# Mutations in a nanobody directed at RuvA

A helical methionine lay at the centre of the modelled nanobody site on Shewanella baltica RuvA, a subunit of the Holliday junction branch migration complex. All structures and binding outcomes here were computed, and none was measured.

Target sequence: MIGRLRGVLVEKQAPEILIDVNGVGYELQMPLTSFYELPEVNHETMVYTHFVVREDAQLLYGFITKQERALFRLLIKTNGVGPKLALTILSGMTAGEFVGCVERDDIVTLVKLPGVGKKTAERLLVEMRDKLKSLMEASAGSEREFVLQSNYSPAPTVNSAEEDAISALISLGYKPPQASKSVSAAYKEGMDSETLIKAALKSML

Starting nanobody: QLQLVESGGGLVQAGGSMRLSCAASRNTEKYAMGWHRQAPGKQRELVAKIFYGLTLYADSVKGRFTISRDNTKNTVYLQMNSLKVEDTAVYYCAAGDLFEPEEYWGQGTQVTVSS

Predicted structure:
């Protein structure tokens, strides 16, 4: 069980990273909202992890904050939502945007995400509202242990924002022609990868 | 550092209304913001909490108190209606990550409800 990694960020190619911890390279997949908060390559960073073991796979999912990891863990408890779909949700919207959808019963926004159908969106809205309110109550003075870190974020800068955005969309399950066309249509000079990815995602439905 | 300053407390008669304000030194949009109170000789208790648009209230204040926020003013409000003597306490504004105990606290403001 791997809960946290602190080491040198060796490779970044959205949504994947490689962290070197004393000579051991750990590969992780991250929601894009966490990914774009990472420092530049060759700097030390710390990520919170969720470890998934399957018959023939061992997978690490990484998060900059315990808040994002906790939200991911709540999402995957929803029937019809696995780790890949939870990453897609957290890549397509911030925690605040998702909570906004939950508050307003905004099915329309959720079903625009790849792999989120109407049935899954309805289930998410109901189950997540109850789970989020329970966490608000528990955090308010409970003696219960919360193993969450604060929401620290450095902003990354990249010269190839379009290339990063296309690669990220392909990794989320969009086809290369679709990803490239959406990114080109959404691109404006000076956009960073995160802004471009969000705009492209929102336009692809 | 995030700093929180409460205002709007004072003396009010039972059945009256009062609004507390909590001014933050910077944007708190991503924080869960809350009001706590501590009556004489009692432990501090949660009164209300807000995270984006989701709200939570203590059972003792449901229907009487309303938490709200104005992110353009970095301010959180507690509207208190139908005040009772047992609402007499020092009220504290608090902020934190949703999944952590509140990290930042104000100095408190006294609310006294006279019979």
């Amino acid at each position: 069980m791997i809960g946290r990694l602190r080491g040198v960020l060796v490779e970044k190619q959205a949504p994947e990273i490689l962290i070197d911890v004393n000579g051991v390279g750990y590969e992780l997949q991250m929601p894009l909202t966490s990914f774009y908060e990472l420092p530049e390559v060759n700097h030390e960073t710390m990520v919170y992890t969720h470890f998934v073991v399957r018959e023939d796979a061992q997978l690490l999912y990484g998060f900059i904050t315990k808040q994002e990891r906790a939200l991911f863990r709540l999402l995957i408890k929803t029937n019809g939502v696995g780790p890949k779909l939870a990453l897609t949700i957290l890549s397509g919207m911030t925690a605040g945007e998702f909570v906004g959808c939950v508050e307003r019963d905004d099915i329309v926004t959720l079903v625009k995400l790849p792999g989120v159908g109407k049935k899954t969106a309805e289930r998410l809205l109901v189950e997540m509202r109850d789970k989020l309110k329970s966490l608000m109550e528990a955090s308010a003075g409970s003696e219960r242990e919360f193993v969450l870190q604060s929401n620290y974020s450095p902003a990354p800068t990249v010269n190839s924002a379009e290339e990063d955005a296309i690669s990220a969309l392909i990794s989320l399950g969009y086809k290369p022609p679709q990803a490239s066309k959406s990114v080109s249509a959404a691109y404006k000079e000076g956009m960073d990868s995160e802004t471009l990815i969000k705009a492209a995602l929102k336009s692809m439905l | 550092q995030l700093q929180l300053v409460e205002s709007g407390g004072g003396l009010v008669q039972a059945g009256g209304s009062m609004r507390l304000s909590c001014a933050a030194s910077r944007n708190t949009e991503k924080y869960a913001m809350g009001w706590h109170r501590q009556a004489p000789g009692k432990q501090r208790e949660l009164v209300a909490k807000i995270f984006y648009g989701l709200t939570l209230y203590a059972d003792s204040v449901k229907g009487r108190f309303t938490i709200s926020r104005d992110n353009t003013k970095n301010t959180v409000y507690l509207q208190m209606n139908s005040l009772k003597v047992e609402d007499t306490a020092v009220y504290y504004c608090a902020a934190g990550d949703l999944f952590e105990p509140e990290e930042y606290w104000g100095q408190g403001t006294q609310v006294t409800v006279s019979s």

Numbering runs sequentially along each chain, without an antibody scheme, and residues are the nanobody's unless marked as the target's. Initially the methionine, target M136, was surrounded by K49, F51, L54 and L56 of CDR2 and L98 of CDR3. Each variant was made from the working design, the best obtained up to that point.

## T55→F + E102→W

T55 in CDR2 grazed target K133 and M136, while E102 in CDR3 rested on target A140. The variant showed a probable loss in predicted affinity and was set aside. It could not be placed reliably, leaving the role of either bulky ring unclear.

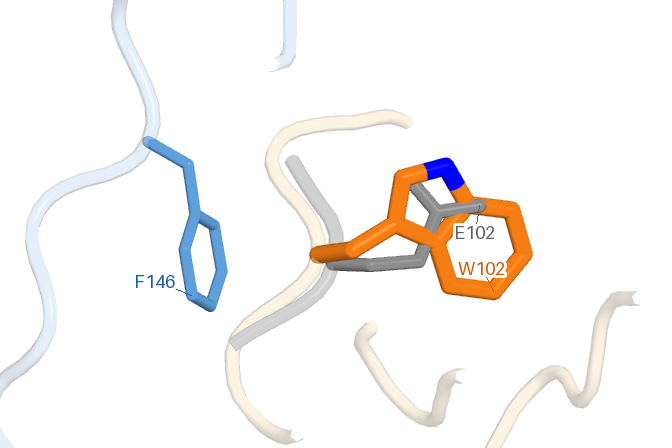
E102→W near target F146, with the old binder overlaid on the new pose, the old side chain gray, the new orange and target residues blue. Dashes in these pictures mark polar contacts in a single prediction; the discussion ignores those that don't recur across predictions.

## L98→P + F99→S

L98 contacted target M136 and hydrogen-bonded through its backbone to target S139, while F99 lay against target Q67, A70 and L135. This variant was predicted to perform worse than the working design. No dependable pose emerged, but proline's backbone constraint or the loss of the aromatic ring could have been responsible.

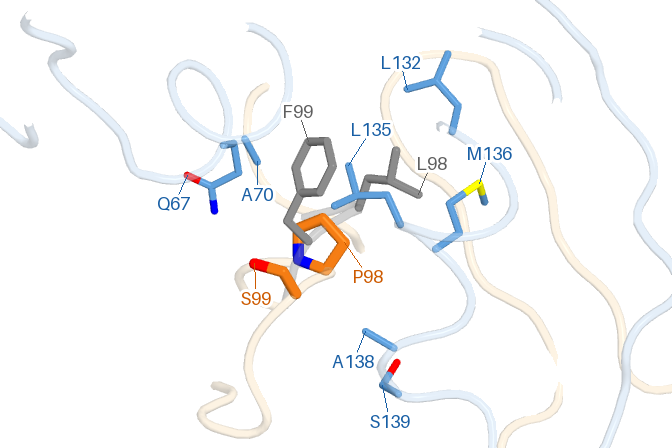
L98→P + F99→S near target Q67, A70, L135, M136 and S139.

## K30→R + G96→V

Neither K30 in CDR1 nor G96 in CDR3 touched the target consistently. Modelled binding was judged far better, and the variant became the working design. In a shifted pose, the R30 backbone hydrogen-bonded to target Q67, and V96 met target S139, which lost its bond to L98. Y52 also bonded to target Q67 and the T55 backbone to target K133, while F99 reached target L74. Valine may have stiffened CDR3, although neither mutation was tested alone.

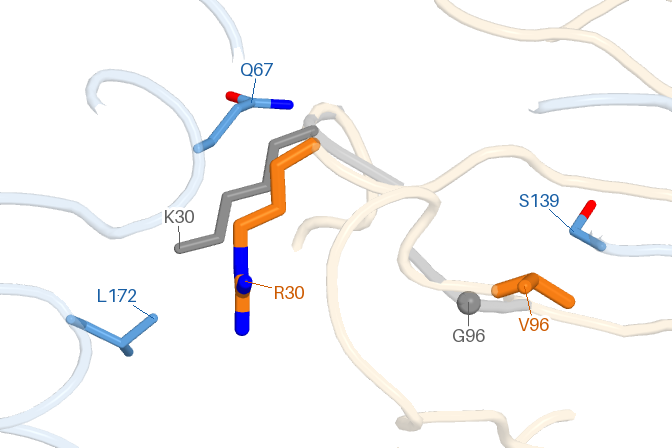
K30→R + G96→V near target Q67, S139 and L172, with the old binder overlaid on the new pose.

## E103→Y

E103 in CDR3 sat close to the similarly charged target E145. Predicted binding went down. Tyrosine contacted target S139, but the pose moved, breaking the bonds from R30 and Y52 to target Q67 and separating F99 from target L74. These losses may have outweighed any relief of repulsion.

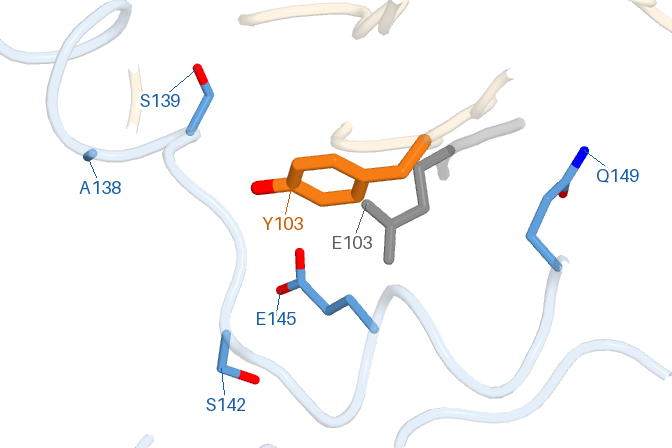
E103→Y near target S139, S142 and E145.

## R30→N + L54→M

The R30 backbone bonded to target Q67, and L54 nestled among target E103, L132, K133 and M136. The computed effect on binding was unfavorable. N30 touched target Q67 without the bond, and M54 retained only target L132 and M136. Branched leucine may have filled this patch better than flexible methionine, though either mutation could have contributed.

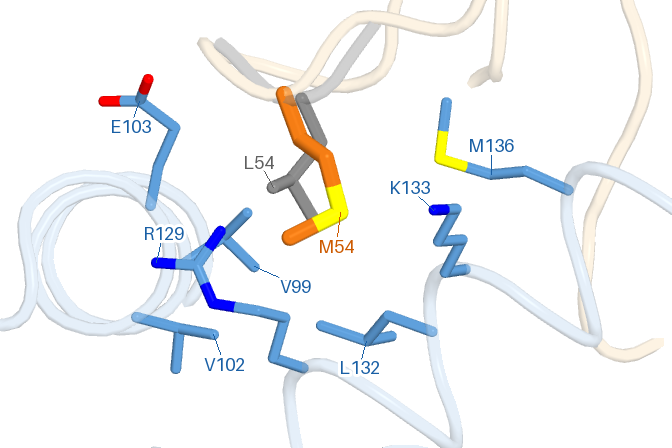
L54→M near target E103, L132, K133 and M136.

## L98→G + E103→L

L98 covered target L135 and M136, while E103 remained near target E145. The pair brought a large loss in predicted affinity, with no reliable pose. Glycine removed a hydrophobic side chain and possibly loosened CDR3, but its effect could not be separated from losing the acid at 103.

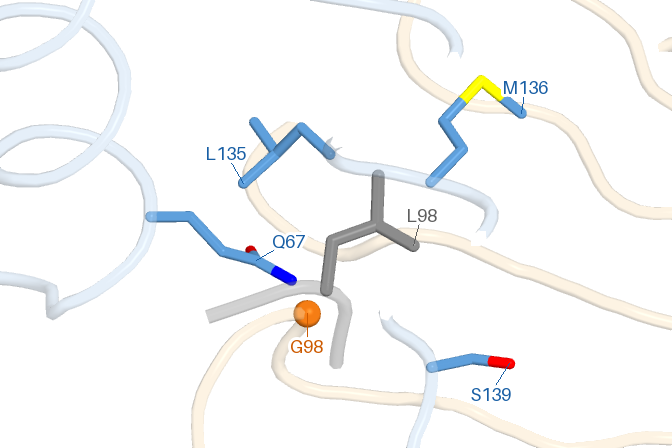
L98→G near target Q67, L135, M136 and S139.

## Y52→Q + L54→I

In CDR2, Y52 bonded to target Q67 and lay over target G96 and V99, while L54 occupied the patch around target L132. The variant was expected to perform far worse than the working design and had no trustworthy pose. Glutamine lacked a ring to cover the helix, and isoleucine branched nearer the backbone; either might have spoiled the fit.

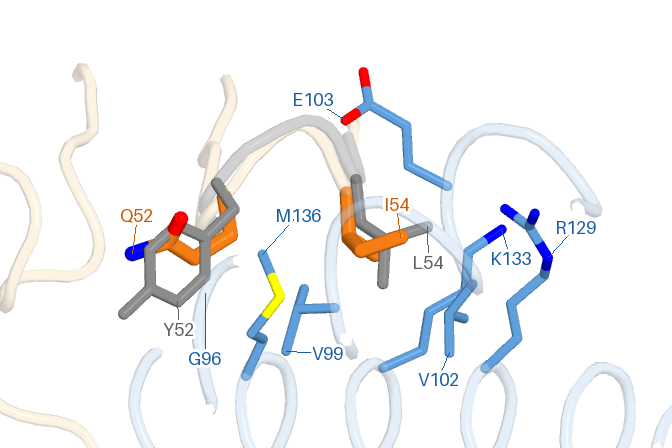
Y52→Q + L54→I near target G96, V99, E103 and M136.

## K49→Y + V96→T

K49 lay along target M136, hydrogen-bonding to its backbone and to target S139, which V96 also touched. Modelled binding was judged worse. Y49 kept the serine bond but lost the backbone one, T96 still met target S139, and L98 slipped from target L135. Either the bulkier residue at 49 or the added polarity at 96 could have moved the pose.

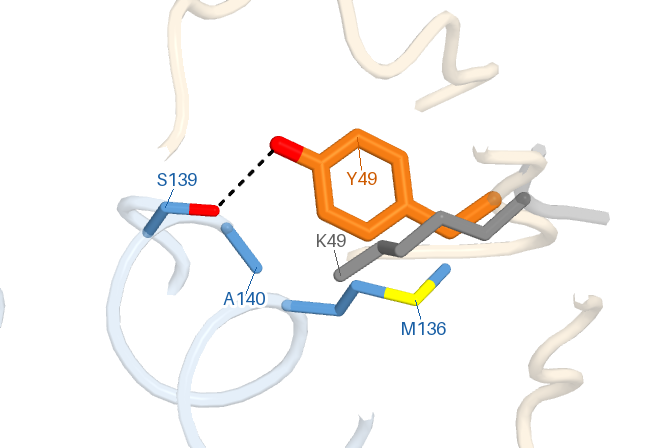
K49→Y in the paired variant, near target M136, S139 and A140.

## K49→Y

K49, with its bonds to target M136 and S139, was next replaced alone. Predicted binding was essentially flat, and lysine stayed. Tyrosine still contacted both residues in a shifted pose. This implicated V96→T in the preceding loss, at least alongside tyrosine, and suggested that position 96 preferred a nonpolar side chain.

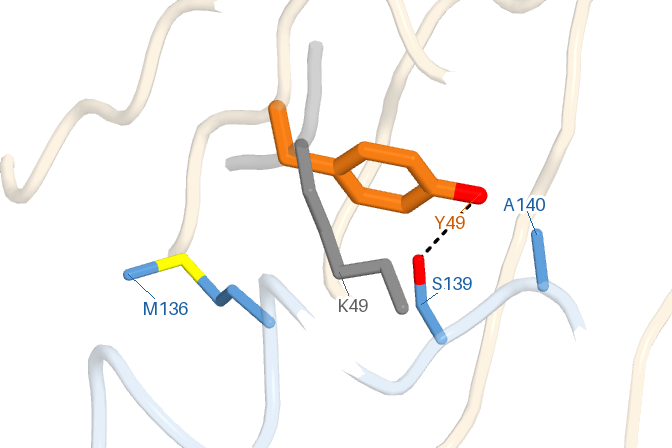
K49→Y alone, near target M136, S139 and A140.

## V96→Q + E100→D

In CDR3, V96 touched target S139, and E100 leaned on target K66, forming a salt bridge. The predicted effect on binding was unfavorable. Q96 nevertheless hydrogen-bonded to target S139 and D100 kept the bridge, although its packing was lost and F51 left target V99. Polar bonds apparently did not make up for close packing, but neither mutation was isolated.

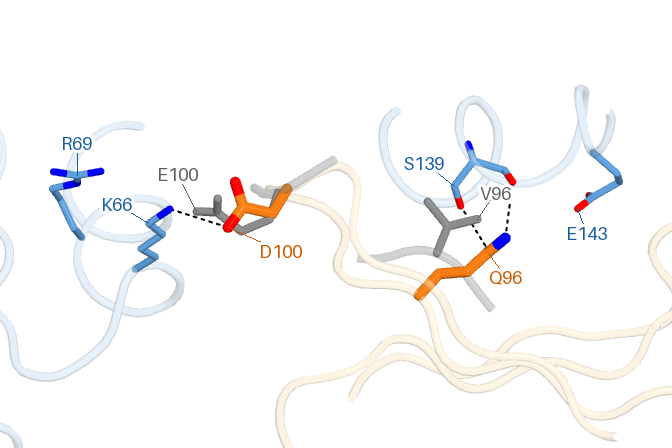
V96→Q + E100→D near target K66, R69, S139 and E143.

## F51→Y + E103→D

F51 rested on target V99 and M136, and E103 still neighboured target E145. The variant gained predicted affinity and became the working design. Y51 added a hydrogen bond to target Q67 and contact with target L132, while D103 formed a salt bridge with target R144. As the pose shifted, V96 reached target R144 and F99 reached target L148, though R30 lost its bond. The shorter acid may have exchanged repulsion for attraction.

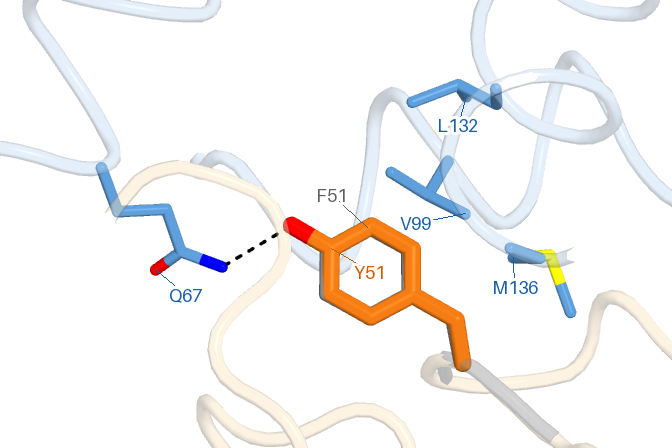
F51→Y near target Q67, V99, L132 and M136, with the old binder overlaid on the new pose.

## Y51→F

This reversion removed the hydroxyl that bonded to target Q67. It was predicted to perform about on par with the working design, which kept Y51. Phenylalanine still covered target V99 and M136. The hydroxyl therefore seemed dispensable, pointing to E103→D as the main source of the preceding gain.

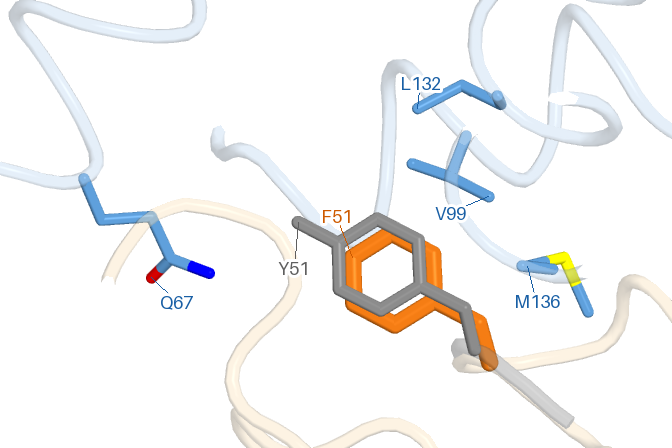
Y51→F near target Q67, V99, L132 and M136.

## T55→D

T55 made only glancing contact with target K133 and M136. Computed binding was judged roughly equivalent, and threonine was retained. D55 bonded to target K133 through its backbone, an interaction needing no particular side chain, which may explain why the charge added little.

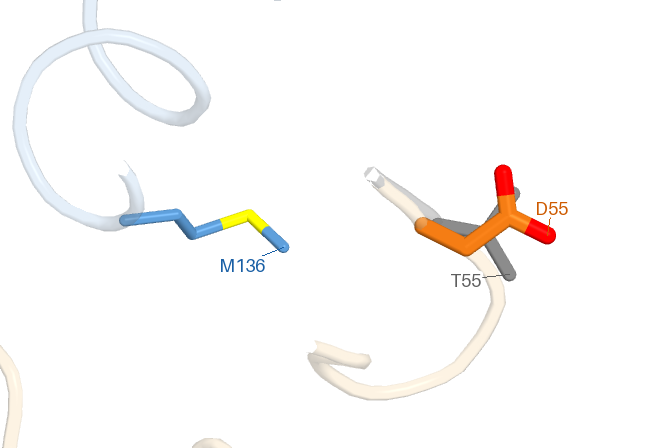
T55→D near target M136.

## Y51→Q + F99→W

Y51 bonded to target Q67 and covered target V99, L132 and M136; F99 sat among target Q67, A70, L71, L74, L135 and L148. Predicted binding fell sharply, and no credible pose was found. Tryptophan may have overfilled the leucine-rich pocket, or glutamine may have left the adjoining hydrophobic surface uncovered.

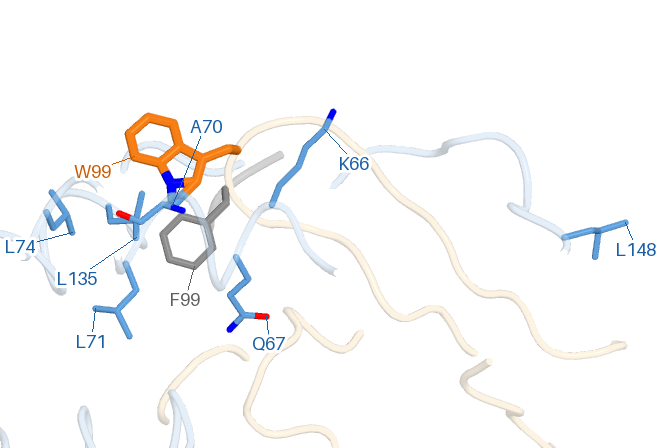
F99→W near target Q67, A70, L71, L74, L135 and L148.

## Y51→W + G53→H

Y51 spanned target Q67, V99, L132 and M136, while G53 in CDR2 just brushed target E103. The modelled effect on binding was strongly unfavorable. W51 kept the hydrophobic contacts and H53 met target E103, but L54 lost target E103 and K133, and K49 lost its bond to the target M136 backbone. One or both larger rings probably displaced CDR2.

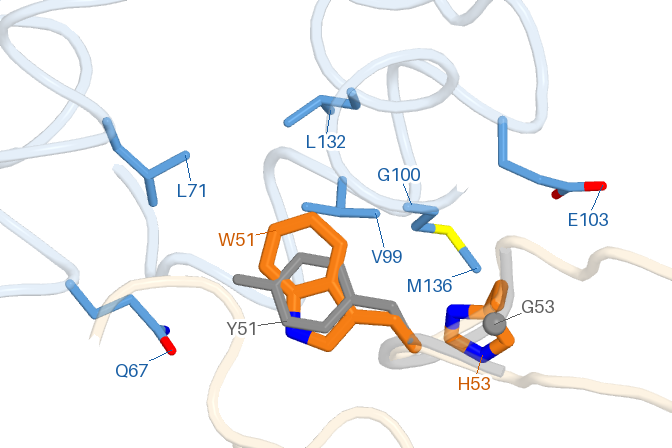
Y51→W + G53→H near target Q67, V99, E103, L132 and M136.

## G53→A

G53, at the edge of contact with target E103, received a methyl group. Predicted affinity rose, and the mutation was kept. A53 settled against target E103 without other contact changes, suggesting that it filled a small gap while leaving its neighbours undisturbed.

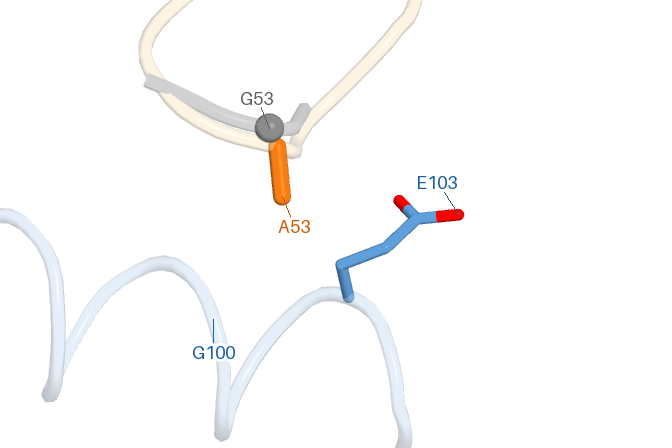
G53→A near target G100 and E103.

## K30→R + F51→Y + G53→A + G96→V + E103→D

The best design overall combined these mutations. Its interface was modelled with confidence, and its predicted binding was far better than that of the starting nanobody.

Final nanobody: QLQLVESGGGLVQAGGSMRLSCAASRNTERYAMGWHRQAPGKQRELVAKIYYALTLYADSVKGRFTISRDNTKNTVYLQMNSLKVEDTAVYYCAAVDLFEPEDYWGQGTQVTVSS

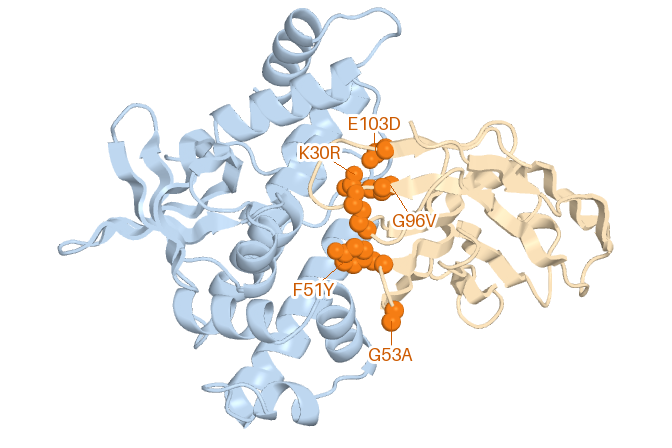
The final complex, with the target pale blue, the binder pale orange and side chains differing from the start as orange spheres.

The predictions favored a closely fitted, largely hydrophobic surface around target M136, supplied by K49, Y51, L54, L56 and L98, with Y52 over target G96 and V99 and F99 in the leucine-rich pocket. Position 51 accepted phenylalanine or tyrosine, and position 49 lysine or tyrosine. Around this core, they favored a small alanine at 53 against target E103, and nonpolar valine at 96 and a short acid at 103 against target R144.

They disfavored tyrosine at 103 and variants that put tryptophan at 51 or 99, removed the rings at 51, 52 or 99, replaced L54 or L98, or made position 96 polar. Apart from tyrosine at 103, these cautions came from paired mutations and were less certain for any single position.